Student: What is the target, and where does the binder sit?

Tutor: It is cysteine dioxygenase type I from Rhodanobacteraceae. The site spans helices, strands and loops, including the start of the chain.

Student: The target sequence is: MANHRQSLKALRHIALAHCRGEHPDLATLARELGSAVRCHPDGLDALAARVRTTHGPRIRPLRTGTAQLQLWLIAWPVNHTSVLHDHGARWGLEIPLHGALEIEAWRRQADGGEPLAHGRHWLGPGDALWFDADQSRLHRCRNLSGREAALSLHVFGEAPGAGLPYAPSPSTRQRMPPSRSAIAGPLPG

The starting minibinder, 88 residues long, is: MSELLRKAQQLLAILQEKAAAGGDPDYRELADQLEEAIDAIEADPESESHYSDGQDVLDDAEFLFFEFQDAVDELRELIDEALRRINQ

Predicted starting complex, target first:
Amino acid sequence: MANHRQSLKALRHIALAHCRGEHPDLATLARELGSAVRCHPDGLDALAARVRTTHGPRIRPLRTGTAQLQLWLIAWPVNHTSVLHDHGARWGLEIPLHGALEIEAWRRQADGGEPLAHGRHWLGPGDALWFDADQSRLHRCRNLSGREAALSLHVFGEAPGAGLPYAPSPSTRQRMPPSRSAIAGPLPG
Amino acid sequence: MSELLRKAQQLLAILQEKAAAGGDPDYRELADQLEEAIDAIEADPESESHYSDGQDVLDDAEFLFFEFQDAVDELRELIDEALRRINQ
């Protein structure tokens, strides 16, 4: 139990150090967060085994003391797929802490047609995906494991008056409304 | 302050009852941690680190157990008020 708090405090400290009211170097932030995740897996693995996701995804803030940086820990139920969405944040980074996530990238068409698939990324613990604001980009996150919840940390630069810009998916198989902003930046390797 | 401690003791009692009922061992672990946080805040109500430790326990409780969302939200607001007064 206490080990996961040390891991989360380390991740929060890294994010705060990179985000002191400035535009962070997202590639460097991704590398440092990834290194911390890989160096301290036991606490995060234990936390993932204990979180209950029978009622849907679980979301926990990591407090930063500033509206300029939002950190969210998300537990993803087995087989869970989010809705297709964009982020209202100026930038963002998503990194699995336990398990794996599939992230689908999509791109909104200029003519207003249906979004086009733009790639698929498989992230394990410590791998990161980040983005700058780009109104044409959308993404969808999936935990494809049928056996374990996944954990991920989501790091966002100030979002206008809101928490995470996605919704848990009580009806994800229905038509999804069009999304609005950028979703993903360059991917690590 | 006394409202914060009163609400925290209410949540502690619920966790202790659920732990005694032989349920999930996480109830006992959270109850022990919350009791330690309450004791620390009572011993030094001007320590920001004691409130920060309390917030971590509350966040774990909400994250692990669905039913505590409202109680944790109330306690978060009370802790935020205490921290603001300390930092005036």

How are its variants judged?

Tutor: Each is compared with the parent, the best design so far. All structures and changes in binding come from computation, not measurement.

Student: What does F63->D do, in the binder's third helix?

Tutor: It is predicted to diminish binding greatly. The parent's F63 nestles among target L47, V51, I59, L73, A75 and L151, alongside R58 and R60. The variant has no reliable pose, probably because a short, charged side chain suits this greasy pocket poorly.

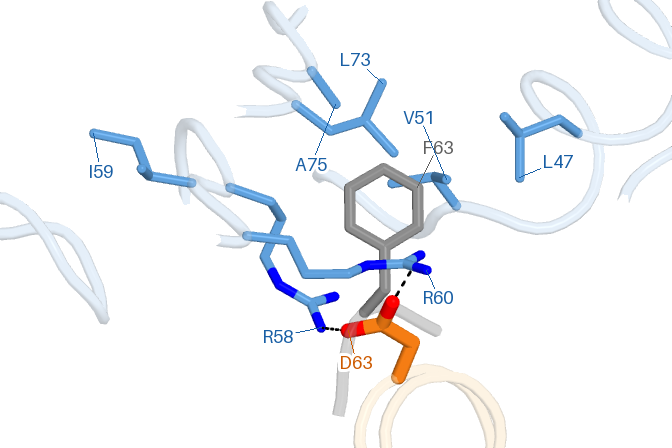
F63->D, with the old side chain gray, the new one orange, and target residues including L47, V51 and L73 blue. These views use one predicted model apiece and draw its polar contacts as dashes; the description keeps to bonds found in a majority of the models.

Student: And F63->I?

Tutor: That ranks worse, and the model cannot place the binder confidently. Isoleucine is hydrophobic, but its shorter, branched shape presumably cannot fill the space that the flat ring occupies.

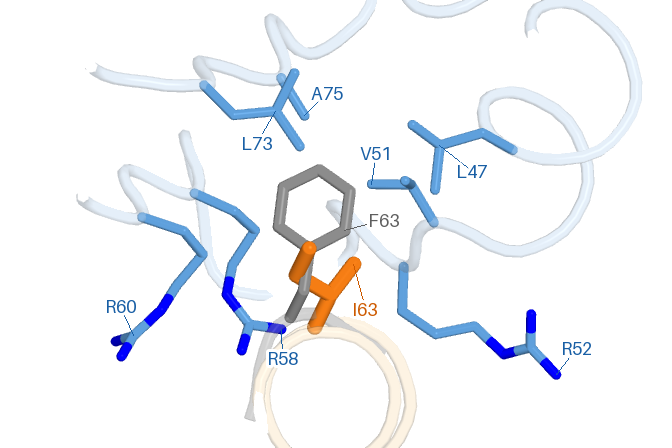
F63->I among target L47, V51, L73 and A75.

Student: What about L64->K/F66->Y, in helices 3 and 4?

Tutor: This variant is far less likely to bind, by the model. In the parent, L64 lies against target R50 and F66 against target R58; afterwards, no dependable pose emerges. Lysine may be repelled by the arginine, though the two edits cannot be separated here.

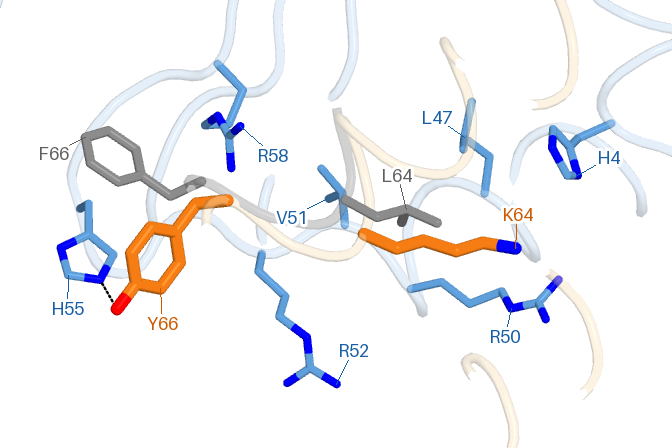
L64->K/F66->Y near target R50, V51 and R58.

Student: How does F66->A/R76->H fare, both in helix 4?

Tutor: It is predicted to boost binding greatly, and becomes the parent. Alanine gives up most of the contact with target R58. Binder R76 holds a positive charge close to target R63, whereas the mostly neutral histidine keeps the packing and forms a hydrogen bond with it. Binder E62 also gains a salt bridge to target R180. Relief of repulsion is a plausible reason, but neither edit is tested alone.

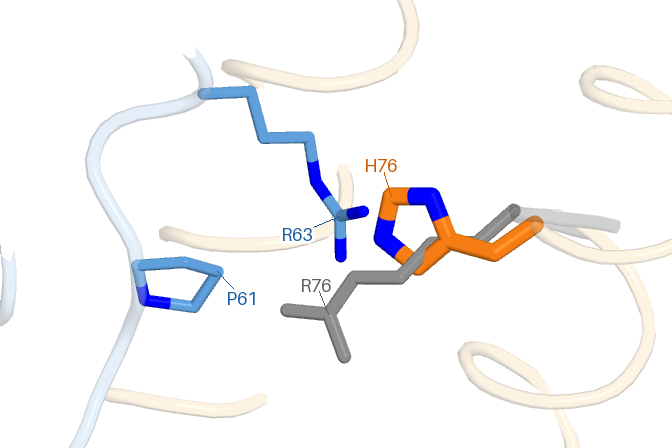
R76->H beside target P61 and R63.

Student: On that parent, what comes of L64->E/Q69->M?

Tutor: It ranks far worse. The parent's L64 rests against target M1, R50 and V51, while its Q69, in helix 4, only grazes target R180. The variant's placement is uncertain. An acid might seem suited to a nearby arginine, but leucine's nonpolar packing may matter more, and the methionine could share the blame.

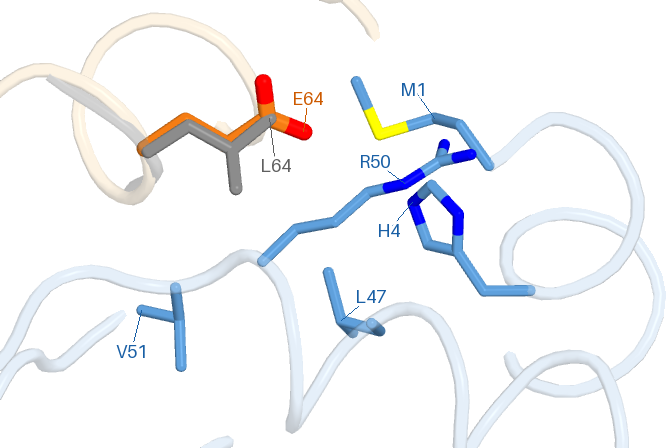
L64->E laid onto the parent's pose, near target M1, R50 and V51.

Student: What happens with F63->M?

Tutor: It is predicted to bind far worse. Methionine keeps the backbone hydrogen bond to target R58, but of the ring's packing partners only L73 remains. The pose shifts, and binder D56 and D60 lose salt bridges to target R12 and R60, respectively. A flexible chain seems unable to hold the binder as the ring does.

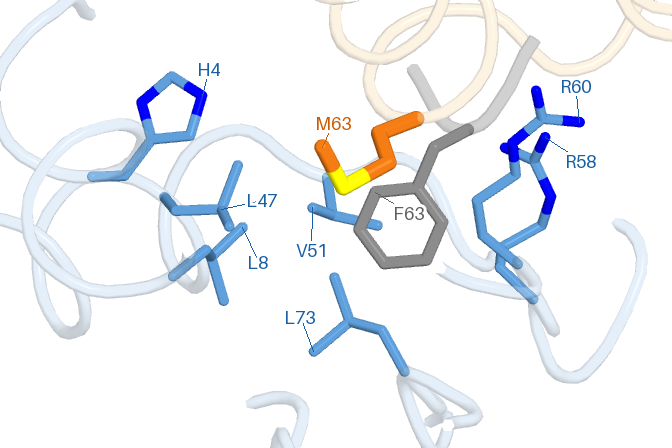
F63->M with target L47, V51, R58 and L73.

Student: And K18->Y/F63->D?

Tutor: The pair is predicted to impair binding severely, leaving no trustworthy pose. Binder K18, in helix 1, has no lasting contact with the target. Aspartate in the pocket is the likely cause, since that edit alone ranks far below the starting design.

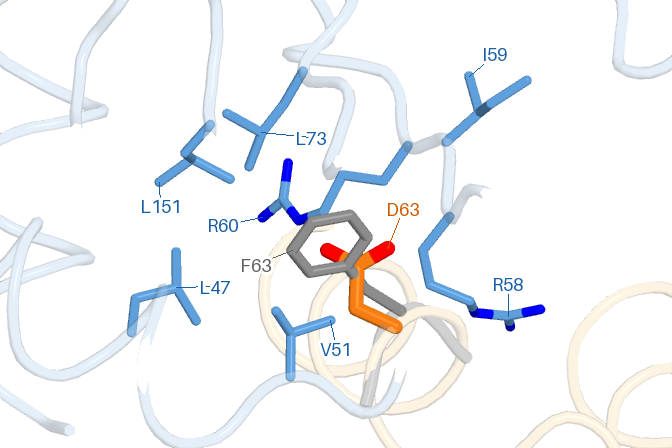
F63->D overlaid on the parent's pose, among target L47, I59, L73 and L151.

Student: What about E29->Y/V57->Y, in helices 2 and 3?

Tutor: Predicted binding is about the same, so the parent stays. Binder Y29 gives up glutamate's salt bridge to target R50, still touches M1, and adds packing against H4 and R5. Binder Y57 leans on target R5, which valine hardly reaches. The added packing may offset the lost charge pair.

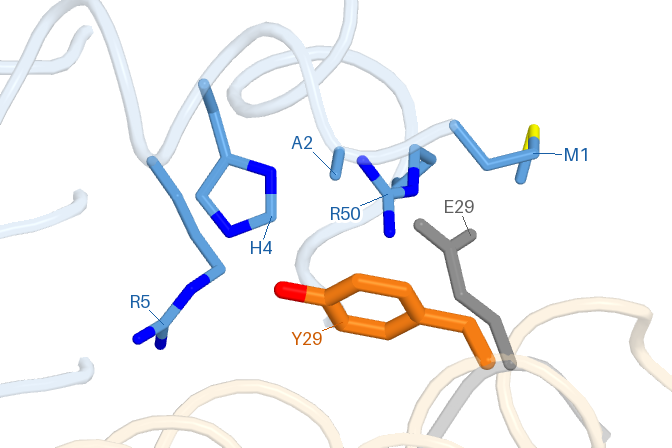
E29->Y near target M1, H4, R5 and R50.

Student: How does F63->W rank?

Tutor: Far worse. Tryptophan retains much of the pocket packing and forms a hydrogen bond to the backbone of target L47, but loses contact with R58 and I59. The salt bridges from binder D56 to target R12 and binder E62 to target R180 also go. The larger ring may fit only by disturbing the surrounding interface.

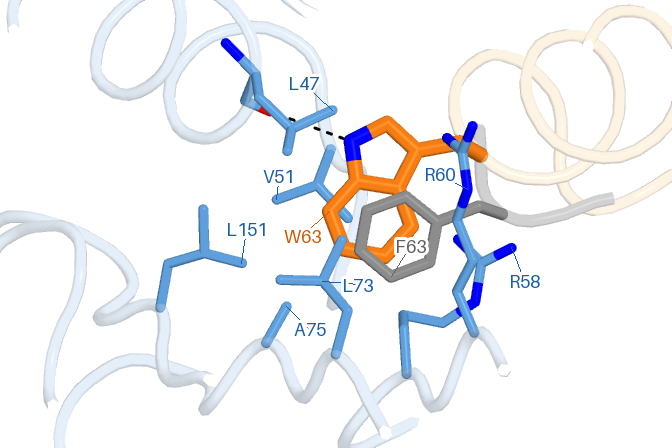
F63->W among target L47, V51, L73 and L151.

Student: What does S49->E/Q55->F do, in helix 3?

Tutor: It is predicted to diminish binding sharply. Binder position 49 makes no stable contact either way, and F55 lies against target R63 as glutamine does. Elsewhere, binder D59 loses its packing with target P61, and binder E62 its bridge to target R180. The contacts at the edited positions do not explain so large a drop.

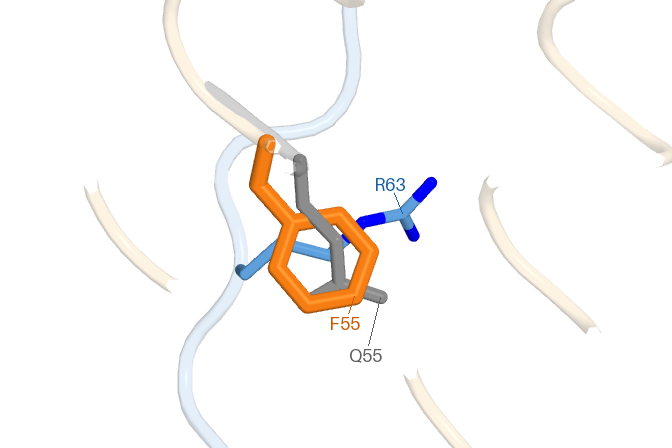
Q55->F beside target R63.

Student: And V57->D/D59->Q, in the same helix?

Tutor: By the model, binding is much less likely. The parent's V57 only brushes target R5, but its D59 packs against target R60 and P61 and forms a salt bridge with R63. The variant finds no convincing pose. Losing that charge pair may contribute, as may aspartate's weak helix preference at position 57.

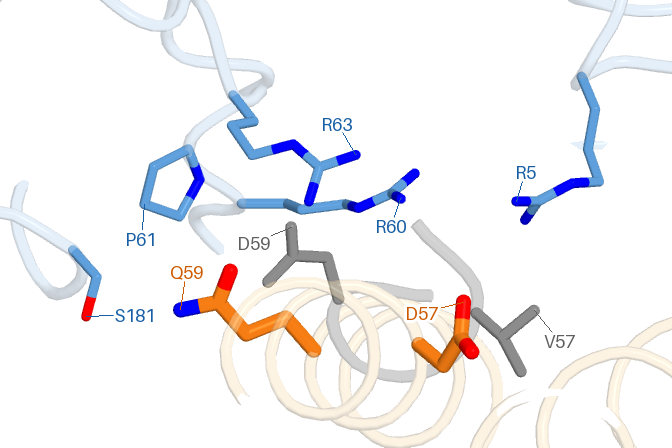
V57->D/D59->Q near target R5, R60, P61 and R63.

Student: What about D59->A by itself?

Tutor: It ranks far worse. Alanine keeps only a faint contact with target P61, losing R60 and the bridge to R63. Binder D80 pairs with that arginine instead, apparently without making up the loss. This suggests that the acid's position matters as well as its charge.

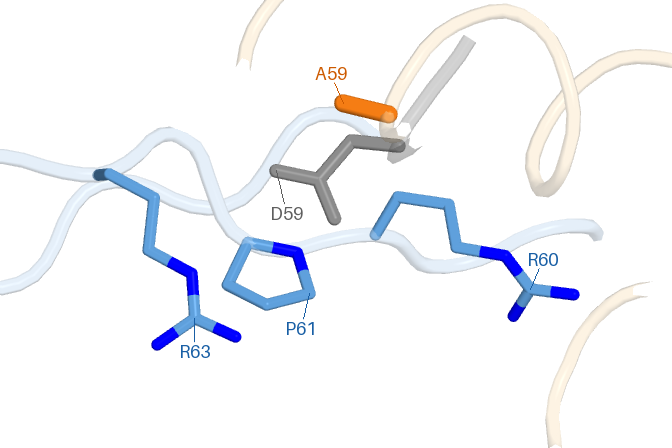
D59->A beside target R60, P61 and R63.

Student: What comes of Q33->S, in helix 2?

Tutor: It is predicted to improve binding, and is carried forward into the new parent. In the preceding parent, glutamine scarcely meets target R5, while serine forms a hydrogen bond to it. Binder E29 gains a salt bridge to the same arginine, although binder E62 loses its bridge to target R180. The shorter side chain may let target R5 settle between polar partners.

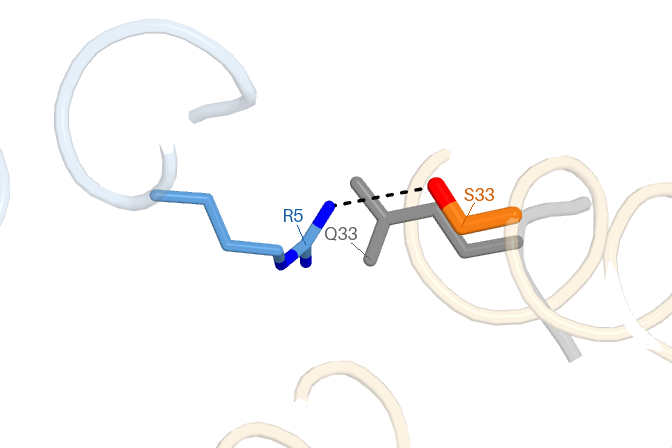
Q33->S beside target R5.

Student: How does D53->W/D60->Q fare, in helix 3?

Tutor: It is predicted to bind much worse. The parent's D53 pairs with target K9, and its D60 bridges target R5 and R60 while hydrogen bonding to H4. With both acids replaced, the binder cannot be placed reliably. Lost charge pairing is a likely reason, though each edit's share is unknown.

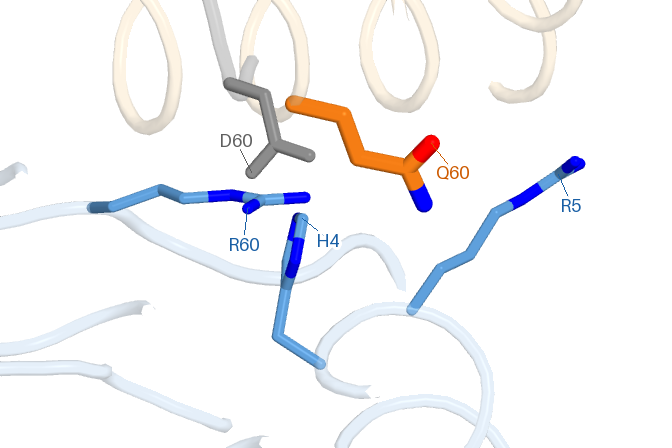
D60->Q with target H4, R5 and R60.

Student: And Q55->Y/F65->D, in helix 3 and the following loop?

Tutor: Together they are predicted to impair binding greatly. Tyrosine keeps glutamine's contact with target R63, but binder D65 loses the ring's packing against target R52 and merely skims R58. Binder D59 also loses its hold on target P61 and R63, and binder E29 replaces D26 as the partner of target R50. Either edit could drive this rearrangement.

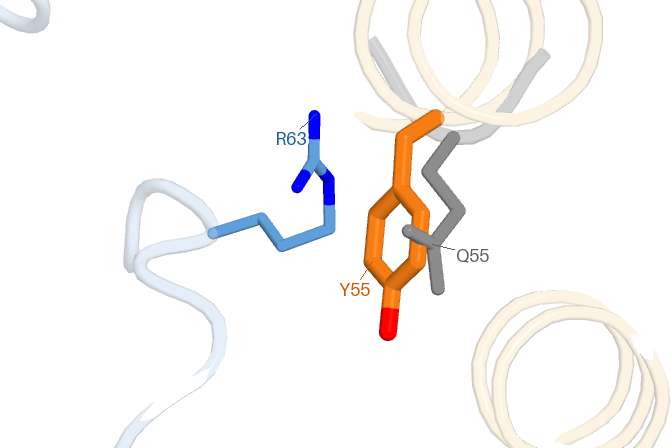
Q55->Y beside target R63.

Student: What does L64->M do?

Tutor: It ranks about level with the parent, which is kept. Methionine rests against target R50 as leucine does, though the backbone hydrogen bond to target R52 is gone. A nonpolar chain of similar size seems sufficient here.

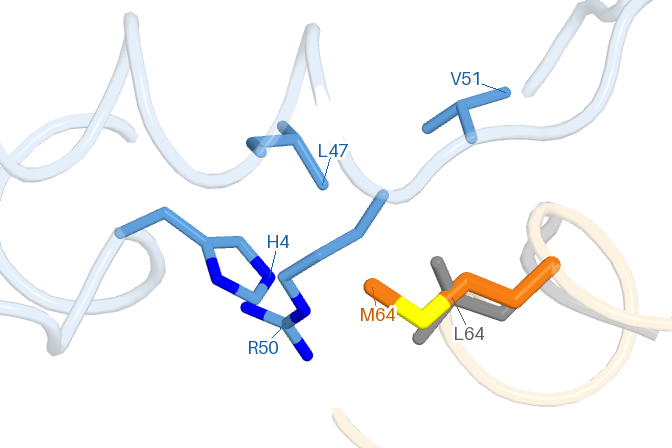
L64->M near target L47, R50 and V51.

Student: Which design ranks best overall?

Tutor: The one carrying Q33->S/F66->A/R76->H. It is predicted to bind far better than the start, with a confidently modelled interface. Its sequence is: MSELLRKAQQLLAILQEKAAAGGDPDYRELADSLEEAIDAIEADPESESHYSDGQDVLDDAEFLFAEFQDAVDELHELIDEALRRINQ

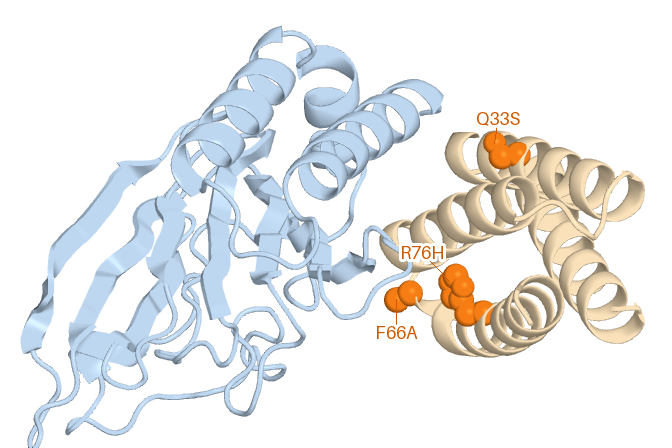
The final complex, with the target pale blue, the binder pale orange, and the side chains that differ from the start as orange spheres.

Student: So what does this target want from a binder?

Tutor: The predictions favor a hydrophobic anchor surrounded by acids. Binder F63 fills the pocket around target L47, V51 and L73, where aspartate, isoleucine, methionine and tryptophan all rank lower. Binder D53, D56, D59 and D60 meet the target's lysine and arginines, with the clearest evidence for D59, while binder D24 and D26 pair with target R52 and R50.

They also favor a small polar serine at binder position 33, leucine or methionine at 64, and alanine at 66 together with histidine at 76. Paired edits suggest, less certainly, avoiding a charge at 64, an acid in place of F65, an aromatic ring at 55, and a positive side chain beside target R63.